A binder to this site on the DUF1722 domain-containing protein from Bacillales faces a largely helical surface on which acidic and basic side chains lie among hydrophobic ones. Covering it means displacing water from charged groups, which then need new partners. The binder here is an antibody Fv. All structures, and all judgments of stronger, weaker or unchanged binding, are computed rather than measured.

Target sequence: MDQKKTEILWREEKYNVMFHSQNYYNKIRQTMKNKAAYEEISALIEQALNLTPTEGSMRNACQHMWGYFKKVATEEEKKQYEQLIQTSSFSELLTFLRQLAEKYGVTYLLESRVLER

Starting design: VH: EVQLVQSGAEVKKPGASVKVSCKASGYELYGDRIHWVRQAPGQGLEWIGGIRPHRGRAKYRQKFQGRVTMTADTSTSTVYMELSSLRSEDTAVYYCARTLFSSSDPYGAYELDVWGQGTLVTVSS VL: DVQVTQSPSSLSASVGDRVTITCRSSQSVRYGNGRHFLSWYLHKPGKAPQLLIYEASTRASGVPDRFSGSGSGTDFTLTISSLQPEDFATYYCMQNNPLRATFGQGTKVEIK

This is the structural model for those sequences.
Amino acid sequence: MDQKKTEILWREEKYNVMFHSQNYYNKIRQTMKNKAAYEEISALIEQALNLTPTEGSMRNACQHMWGYFKKVATEEEKKQYEQLIQTSSFSELLTFLRQLAEKYGVTYLLESRVLER
Amino acid sequence: EVQLVQSGAEVKKPGASVKVSCKASGYELYGDRIHWVRQAPGQGLEWIGGIRPHRGRAKYRQKFQGRVTMTADTSTSTVYMELSSLRSEDTAVYYCARTLFSSSDPYGAYELDVWGQGTLVTVSS
Amino acid sequence: DVQVTQSPSSLSASVGDRVTITCRSSQSVRYGNGRHFLSWYLHKPGKAPQLLIYEASTRASGVPDRFSGSGSGTDFTLTISSLQPEDFATYYCMQNNPLRATFGQGTKVEIK
Repeated sequence: MDQKKTEILWREEKYNVMFHSQNYYNKIRQTMKNKAAYEEISALIEQALNLTPTEGSMRNACQHMWGYFKKVATEEEKKQYEQLIQTSSFSELLTFLRQLAEKYGVTYLLESRVLER
Repeated sequence: EVQLVQSGAEVKKPGASVKVSCKASGYELYGDRIHWVRQAPGQGLEWIGGIRPHRGRAKYRQKFQGRVTMTADTSTSTVYMELSSLRSEDTAVYYCARTLFSSSDPYGAYELDVWGQGTLVTVSS
Repeated sequence: DVQVTQSPSSLSASVGDRVTITCRSSQSVRYGNGRHFLSWYLHKPGKAPQLLIYEASTRASGVPDRFSGSGSGTDFTLTISSLQPEDFATYYCMQNNPLRATFGQGTKVEIK
């Protein structure tokens, strides 16, 4: 199996996995280090995405994605982030993070499945 | 040696459709983004849209929304652009071009570094 | 949508002249890490466009060093320090954000 395709799959799904389960995120990271086949990684991703996200897993994923914007966001954008994260408004926060990724040209996030429209 | 090879010239009547192909040679088209750009006689370059072949997701310039469809077949490393309801002003050379995928750069590449040779589409009654 | 305007639309020059073309974007193309996703292309009839400059100022592989790019934010410049016979062409700037590209209208450089 082409390792490039497996790396692309993981890059595009990792924040979606983190949004659903930190445990699966850690497991898949370890499995990727062992250069597992595409099919194995895909199956683990499917298992993770079948879980119901918790407030903790959603918050954790959003905080990691926000890290791309900490140094460049305007004061108004920082205020909006703080309001959304503090009120656990994760649907709106994902929409906001997508808007920031578009504004600041963060292709990694634009290609992440959790932020796709 | 990376190349994008396009299908041959086409002559169409107004109201018809045209489907142009763009095949990657020398590497596997997976992860890269393919754009379509045209130039009508006497005009500048005009971006039509782009597609992520792996995901099958396309974005189009609003002007072409509803008339253009971009698709991909990753098993053959080929992208297609179909333009329908052709008019005489759609006469142009159509180019495909790529933006290279980078797994290590979160901001990625945005430039069009490899271009196809172009496909002349002529729309005349 | 982001609008991109080039100036001038055309110019006449002689071999050896210094040529300057400007490009203005309707909104900043400076992105999160300070990079500018603005690129310059050369286009001759009958040939595919050729990438000259990317990220505002980085020359593409194989592009002669007489071509240089500069600028930031919304205002950018392509400079050809000493025009050569093969440089008579139409030049385009392009922004690509976020995966929606916009070309300038082009600048035709003609022999005087």

Binder residues carry the prefix H: or L: for the heavy or light chain, and target residues have none. Numbering is sequential along each chain.

In the starting model, H:R33, H:R52, H:R55 and H:R57 form salt bridges with an acidic patch made of E12, E111 and E116. CDR-H1 meets K5 and I8, CDR-H3 runs from I8 and R11 to the segment G105 to Y108, and CDR-L1 lies beside Y104.

## Candidate 1

Four replacements come together: F to Y at position H:101, S to V at H:103, V to A at L:29 and L to T at L:99. The set is predicted to benefit binding and becomes the running best.

In CDR-H3, H:Y101 keeps the phenylalanine's packing against I8 and R11, reaches E111, and adds hydrogen bonds to R11 and E12. H:V103 retains the backbone hydrogen bond to R11 and now rests against E7, I8 and R11. H:D105 also gains a backbone bond to R11. Neither light-chain position contacts the target consistently, so the heavy-chain pair probably accounts for the gain, although no replacement is isolated.

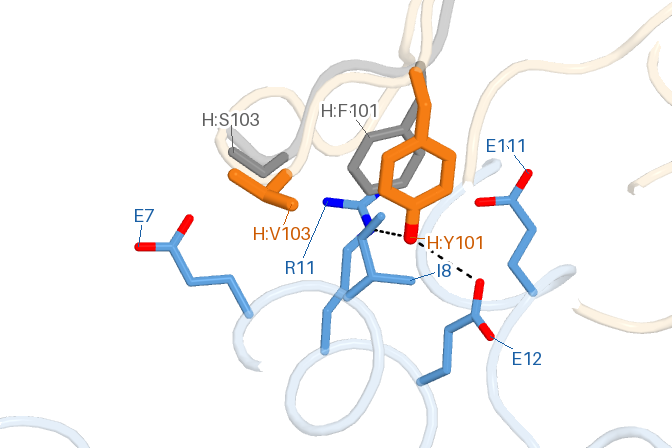
F to Y at H:101 and S to V at H:103 with E7, I8, R11, E12 and E111, showing old side chains in gray, new ones in orange and target residues in blue. Only one of the repeated predictions is pictured each time, with dashes for its possible hydrogen bonds; the discussion ignores those that don't recur across predictions.

## Candidate 2

The modeled complex suggests that S to Y at position H:104 leaves binding essentially unchanged. The serine only grazes R11, and the tyrosine only grazes E7, so the ring seems to find little surface to cover. The serine stays.

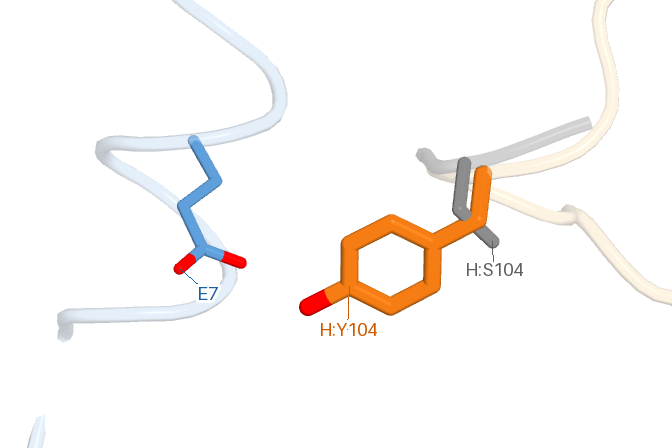
S to Y at H:104, shown with E7.

## Candidate 3

With R to K at position H:57, the binder is predicted to bind about as tightly as the running best. This CDR-H2 residue still lies against E116 but loses its salt bridge, which suggests that the bridge contributes little. The replacement is not kept.

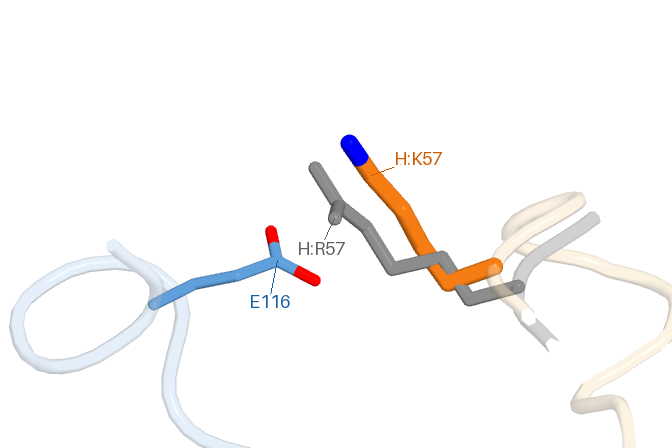
R to K at H:57, shown with E116.

## Candidate 4

With G to I at position H:31, R to W at H:55, S to R at H:104 and D to N at H:105, the modeled binder grips the target far worse, and the set is discarded.

H:I31 adds packing on I8. H:W55 lies against E12, E111 and R113 and hydrogen-bonds to E12, but cannot reproduce the arginine's salt bridges to E12 and E116. H:R104 remains marginal, H:N105 loses the backbone bond to R11, and H:Y101 releases I8 and E12. The added hydrophobic contact apparently fails to repay the polar losses.

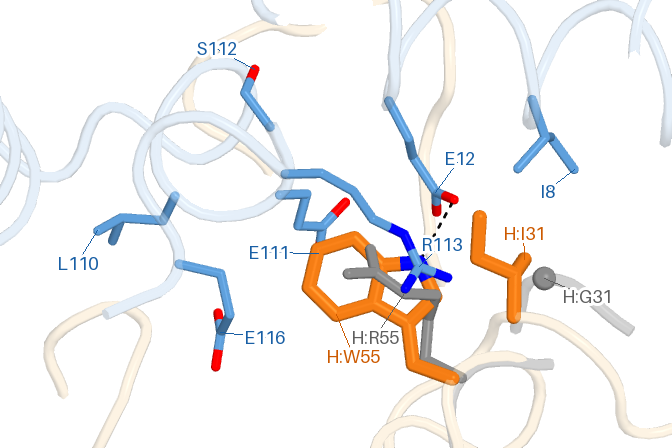
R to W at H:55 and G to I at H:31, shown with I8, E12, E111, R113 and E116.

## Candidate 5

E to D at position H:28, R to N at H:55, S to D at H:104 and A back to V at L:29 are together expected to make the binder less potent at binding. None is carried forward.

The shorter H:D28 loses the salt bridge to K5, while neutral H:N55 gives up those to E12 and E116. H:Y101 again loses its bond to E12. Contacts at H:104 and L:29 hardly change, so lost charge pairing is the likeliest cause.

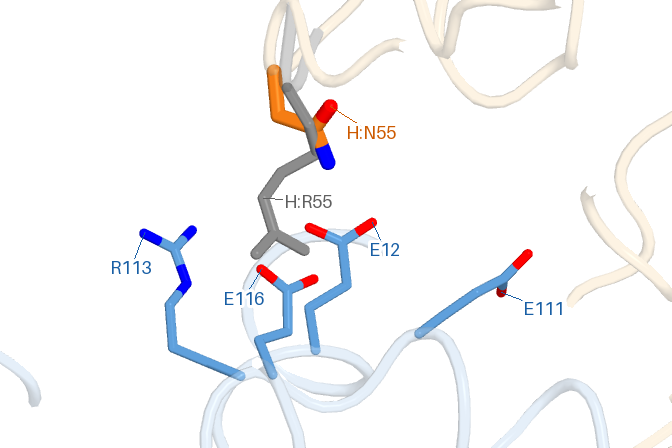
R to N at H:55, shown with E12, E111, R113 and E116.

## Candidate 6

The combination of Y to A at position H:30, R to K at H:55, K to H at H:59 and Y to M at H:101 is predicted to be highly detrimental to binding. The running best stands.

This complex cannot be modeled reliably, so its contacts are unknown. The set removes both tyrosines that cover I8, along with the hydrogen bonds from H:Y101 to R11 and E12. That may explain the decline, but the two CDR-H2 replacements could also contribute.

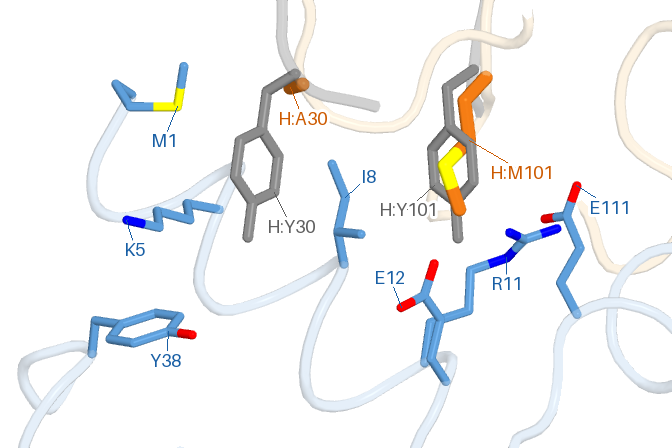
Y to M at H:101 and Y to A at H:30, shown with K5, I8, R11, E12 and E111.

## Candidate 7

Modeling suggests that P to R at position H:106, versus the running best, does not appreciably change binding. The arginine lies against Y68, as the proline does, and against Y108. The backbone hydrogen bond to Y108 persists while that to T107 is lost, so gain and loss may cancel. The proline is retained.

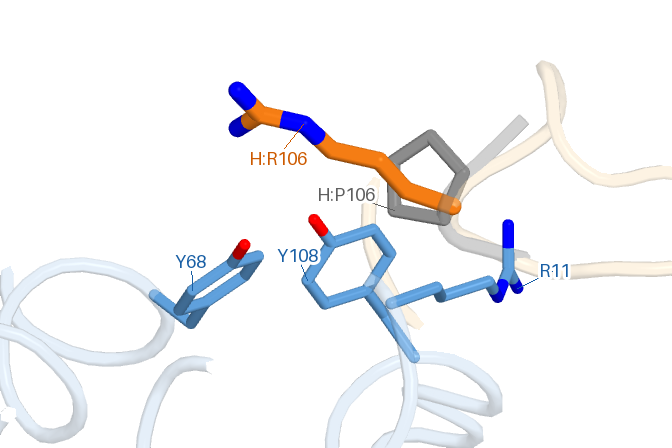
P to R at H:106, shown with R11, Y68 and Y108.

## Candidate 8

With E to H at position H:28, R to Y at H:57, K to Q at H:59 and G to I at L:32, the binder is predicted to bind less tightly, and the set is dropped.

L:I32 adds contact with V72 and V106 while keeping its backbone bond to Y104, and H:Q59 removes a positive charge near R98. However, H:H28 trades the K5 salt bridge for contact with M1, H:Y57 touches E116 without pairing its charge, and H:Y107 leaves G105. Since candidate 3 tolerates loss of the H:57 bridge, the other changes are more plausible causes.

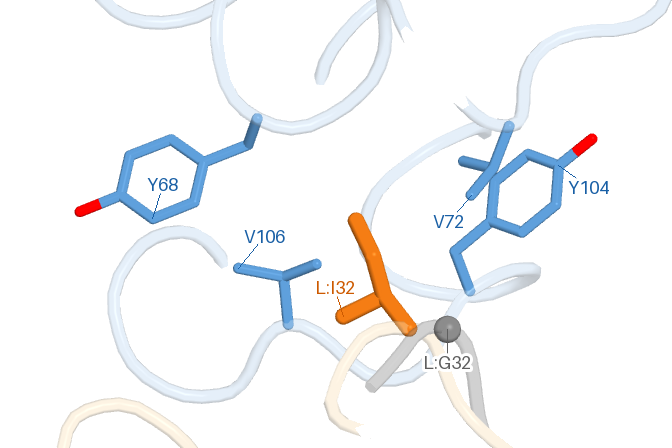
G to I at L:32, shown with Y68, V72, Y104 and V106.

## Candidate 9

With F to R at position L:37, this binder is computed to grip the target better, and it becomes the running best.

The CDR-L1 phenylalanine has no persistent target contact, whereas the arginine just reaches E102 and G105. Meanwhile, the hydrogen bonds from H:R55 to the E111 backbone and from H:D105 to R11 disappear, as does the packing of L:Y31 on G105. Attraction to acidic E102 may help, but the contacts alone do not explain the gain.

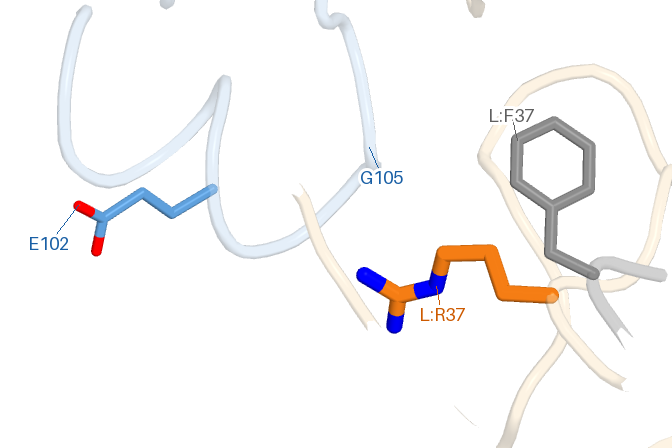
F to R at L:37, shown with E102 and G105.

## Candidate 10

G to L at position L:32 is expected to render the binder less potent at binding than the new running best, so the glycine stays.

The leucine lies against V72 and Y104 but loses the backbone hydrogen bond to Y104. In CDR-H3, H:P106 comes away from Y68 and H:Y107 from G105. The isoleucine in candidate 8 keeps the backbone bond yet accompanies the same loss at G105, suggesting that bulk here disturbs the neighboring loop.

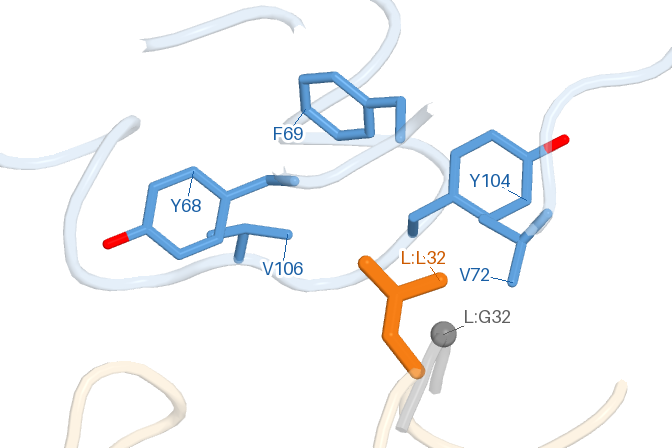
G to L at L:32, shown with Y68, V72, Y104 and V106.

## Candidate 11

Together, R to M at position H:33, H to N at H:54, V to N at H:103 and Y to K at H:107 are predicted to harm binding severely, and none is kept.

No dependable binding geometry emerges. In the running best, H:R33 pairs with E111, H:H54 bonds to E12, H:V103 rests on E7 and R11, and H:Y107 covers G105 and V106. The set thus alters contacts in every heavy-chain CDR, and the loss cannot be assigned to one position.

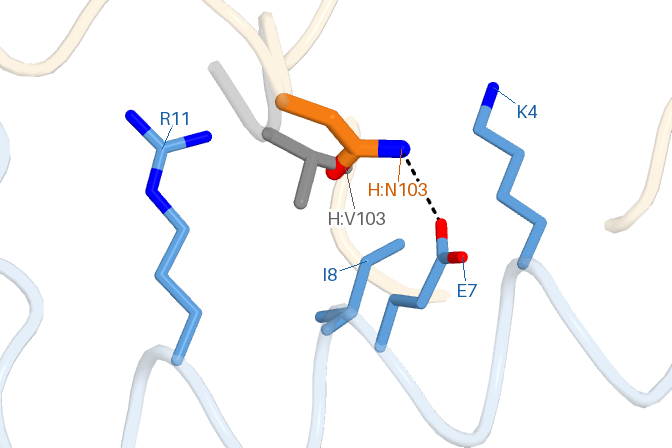
V to N at H:103, shown with K4, E7, I8 and R11.

## Candidate 12

The modeled complex suggests that R to G at position H:57 leaves binding about the same. This position's contact with E116 vanishes, while H:R55 gains contacts with the E111 backbone and R113, and L:Y31 returns to G105. As in candidate 3, the bridge seems dispensable, perhaps because H:R52 and H:R55 already pair with E116. The running best keeps its arginine.

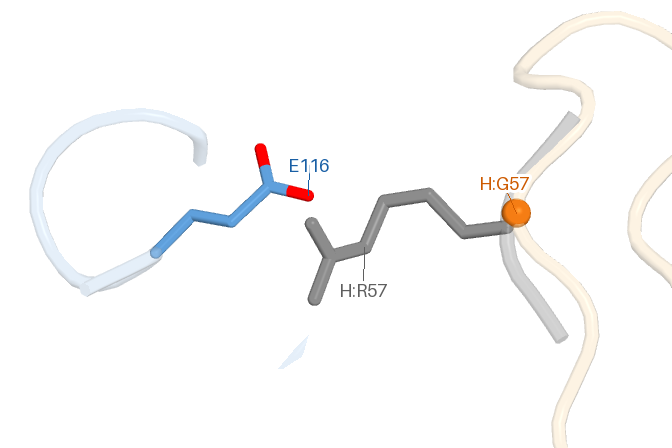
R to G at H:57, shown with E116.

## Candidate 13

With G to S at position H:108, the modeled binder appears to bind less tightly, and the replacement is rejected.

The glycine skims T107, and the serine makes only glancing contact with R11 and T107. Next door, H:Y107 loses its backbone hydrogen bond to T107, and new contacts from H:R55 to E111 and H:V103 to I8 do not compensate. Glycine may permit a CDR-H3 conformation that serine strains.

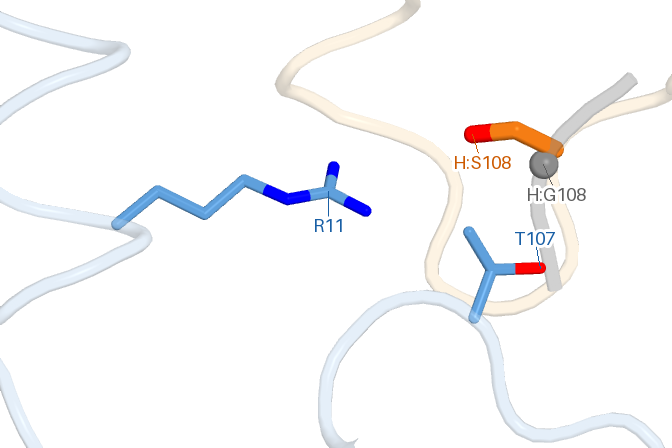
G to S at H:108, shown with R11 and T107.

## Candidate 14

With Y to G at position H:30, R to Y at H:57, Y to M at H:110 and Y to V at L:31, the binder's predicted grip is worse. The running best is unchanged.

Removing the H:Y30 ring forfeits packing on K5 and I8, and the salt bridge from H:E28 to K5 also disappears. H:Y57 scarcely reaches E116, and neither residue at H:110 engages the target steadily. L:V31 gains packing on Y104 and G105, as does L:R37 on G105. The CDR-H1 losses are the most plausible cause, though they are not isolated.

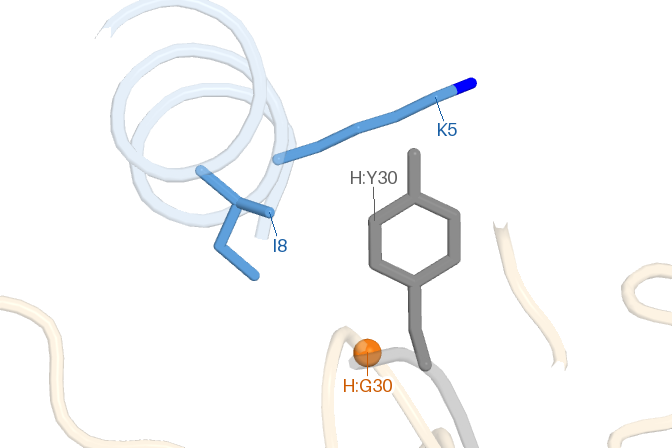
Y to G at H:30, shown with K5 and I8.

## Candidate 15

H to Y at position H:54 is predicted to make the binder less potent at binding, so the histidine stays.

The larger ring covers I8, L9 and E12 but lacks the histidine's hydrogen bond to E12. H:Y101 also loses its bond to E12, and both H:R52 and H:R55 lose their salt bridges to E116, although H:R55 finds E13. The extra bulk seems to displace the surrounding polar network.

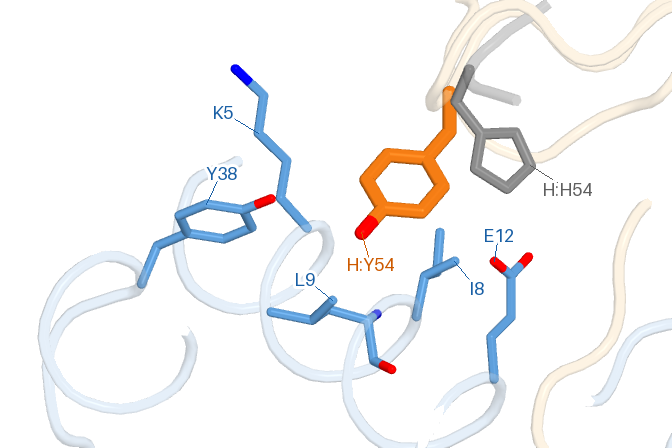
H to Y at H:54, shown with I8, L9 and E12.

## The resulting design

The overall best is candidate 9, which carries H:Y101, H:V103, L:A29, L:T99 and L:R37. Its predicted binding is far better than that of the starting design, and its interface is modeled with moderate confidence.

Final design: VH: EVQLVQSGAEVKKPGASVKVSCKASGYELYGDRIHWVRQAPGQGLEWIGGIRPHRGRAKYRQKFQGRVTMTADTSTSTVYMELSSLRSEDTAVYYCARTLYSVSDPYGAYELDVWGQGTLVTVSS VL: DVQVTQSPSSLSASVGDRVTITCRSSQSARYGNGRHRLSWYLHKPGKAPQLLIYEASTRASGVPDRFSGSGSGTDFTLTISSLQPEDFATYYCMQNNPTRATFGQGTKVEIK

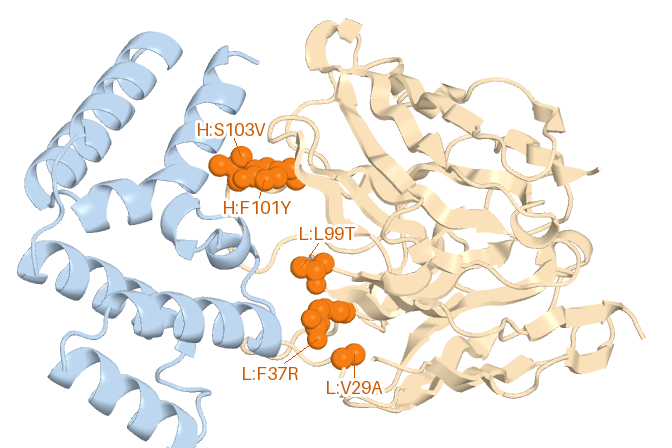
The whole final complex, with the target in pale blue, the binder in pale orange and side chains that differ from the start as orange spheres.

## What the target favors

The predictions favor positive charge against E12, E111 and E116, supplied by H:R33, H:R52 and H:R55, with a compact hydrogen-bonding histidine at H:54. From K5 to E12, they favor glutamate at H:28, tyrosines at H:30 and H:101, and a small hydrophobic residue at H:103. Apart from H:54, these preferences rest on modeled contacts and grouped replacements.

Along Y104 to Y108, the models favor backbone hydrogen bonds from L:32, H:106 and H:107, with glycine at L:32 and H:108. Arginine is preferred to phenylalanine at L:37, near E102. H:57, H:104 and H:106 tolerate the single replacements tried.

The predictions argue against enlarging either glycine, removing the charge at H:55, stripping the rings from I8, or adding hydrophobic bulk at the expense of the polar network around E12.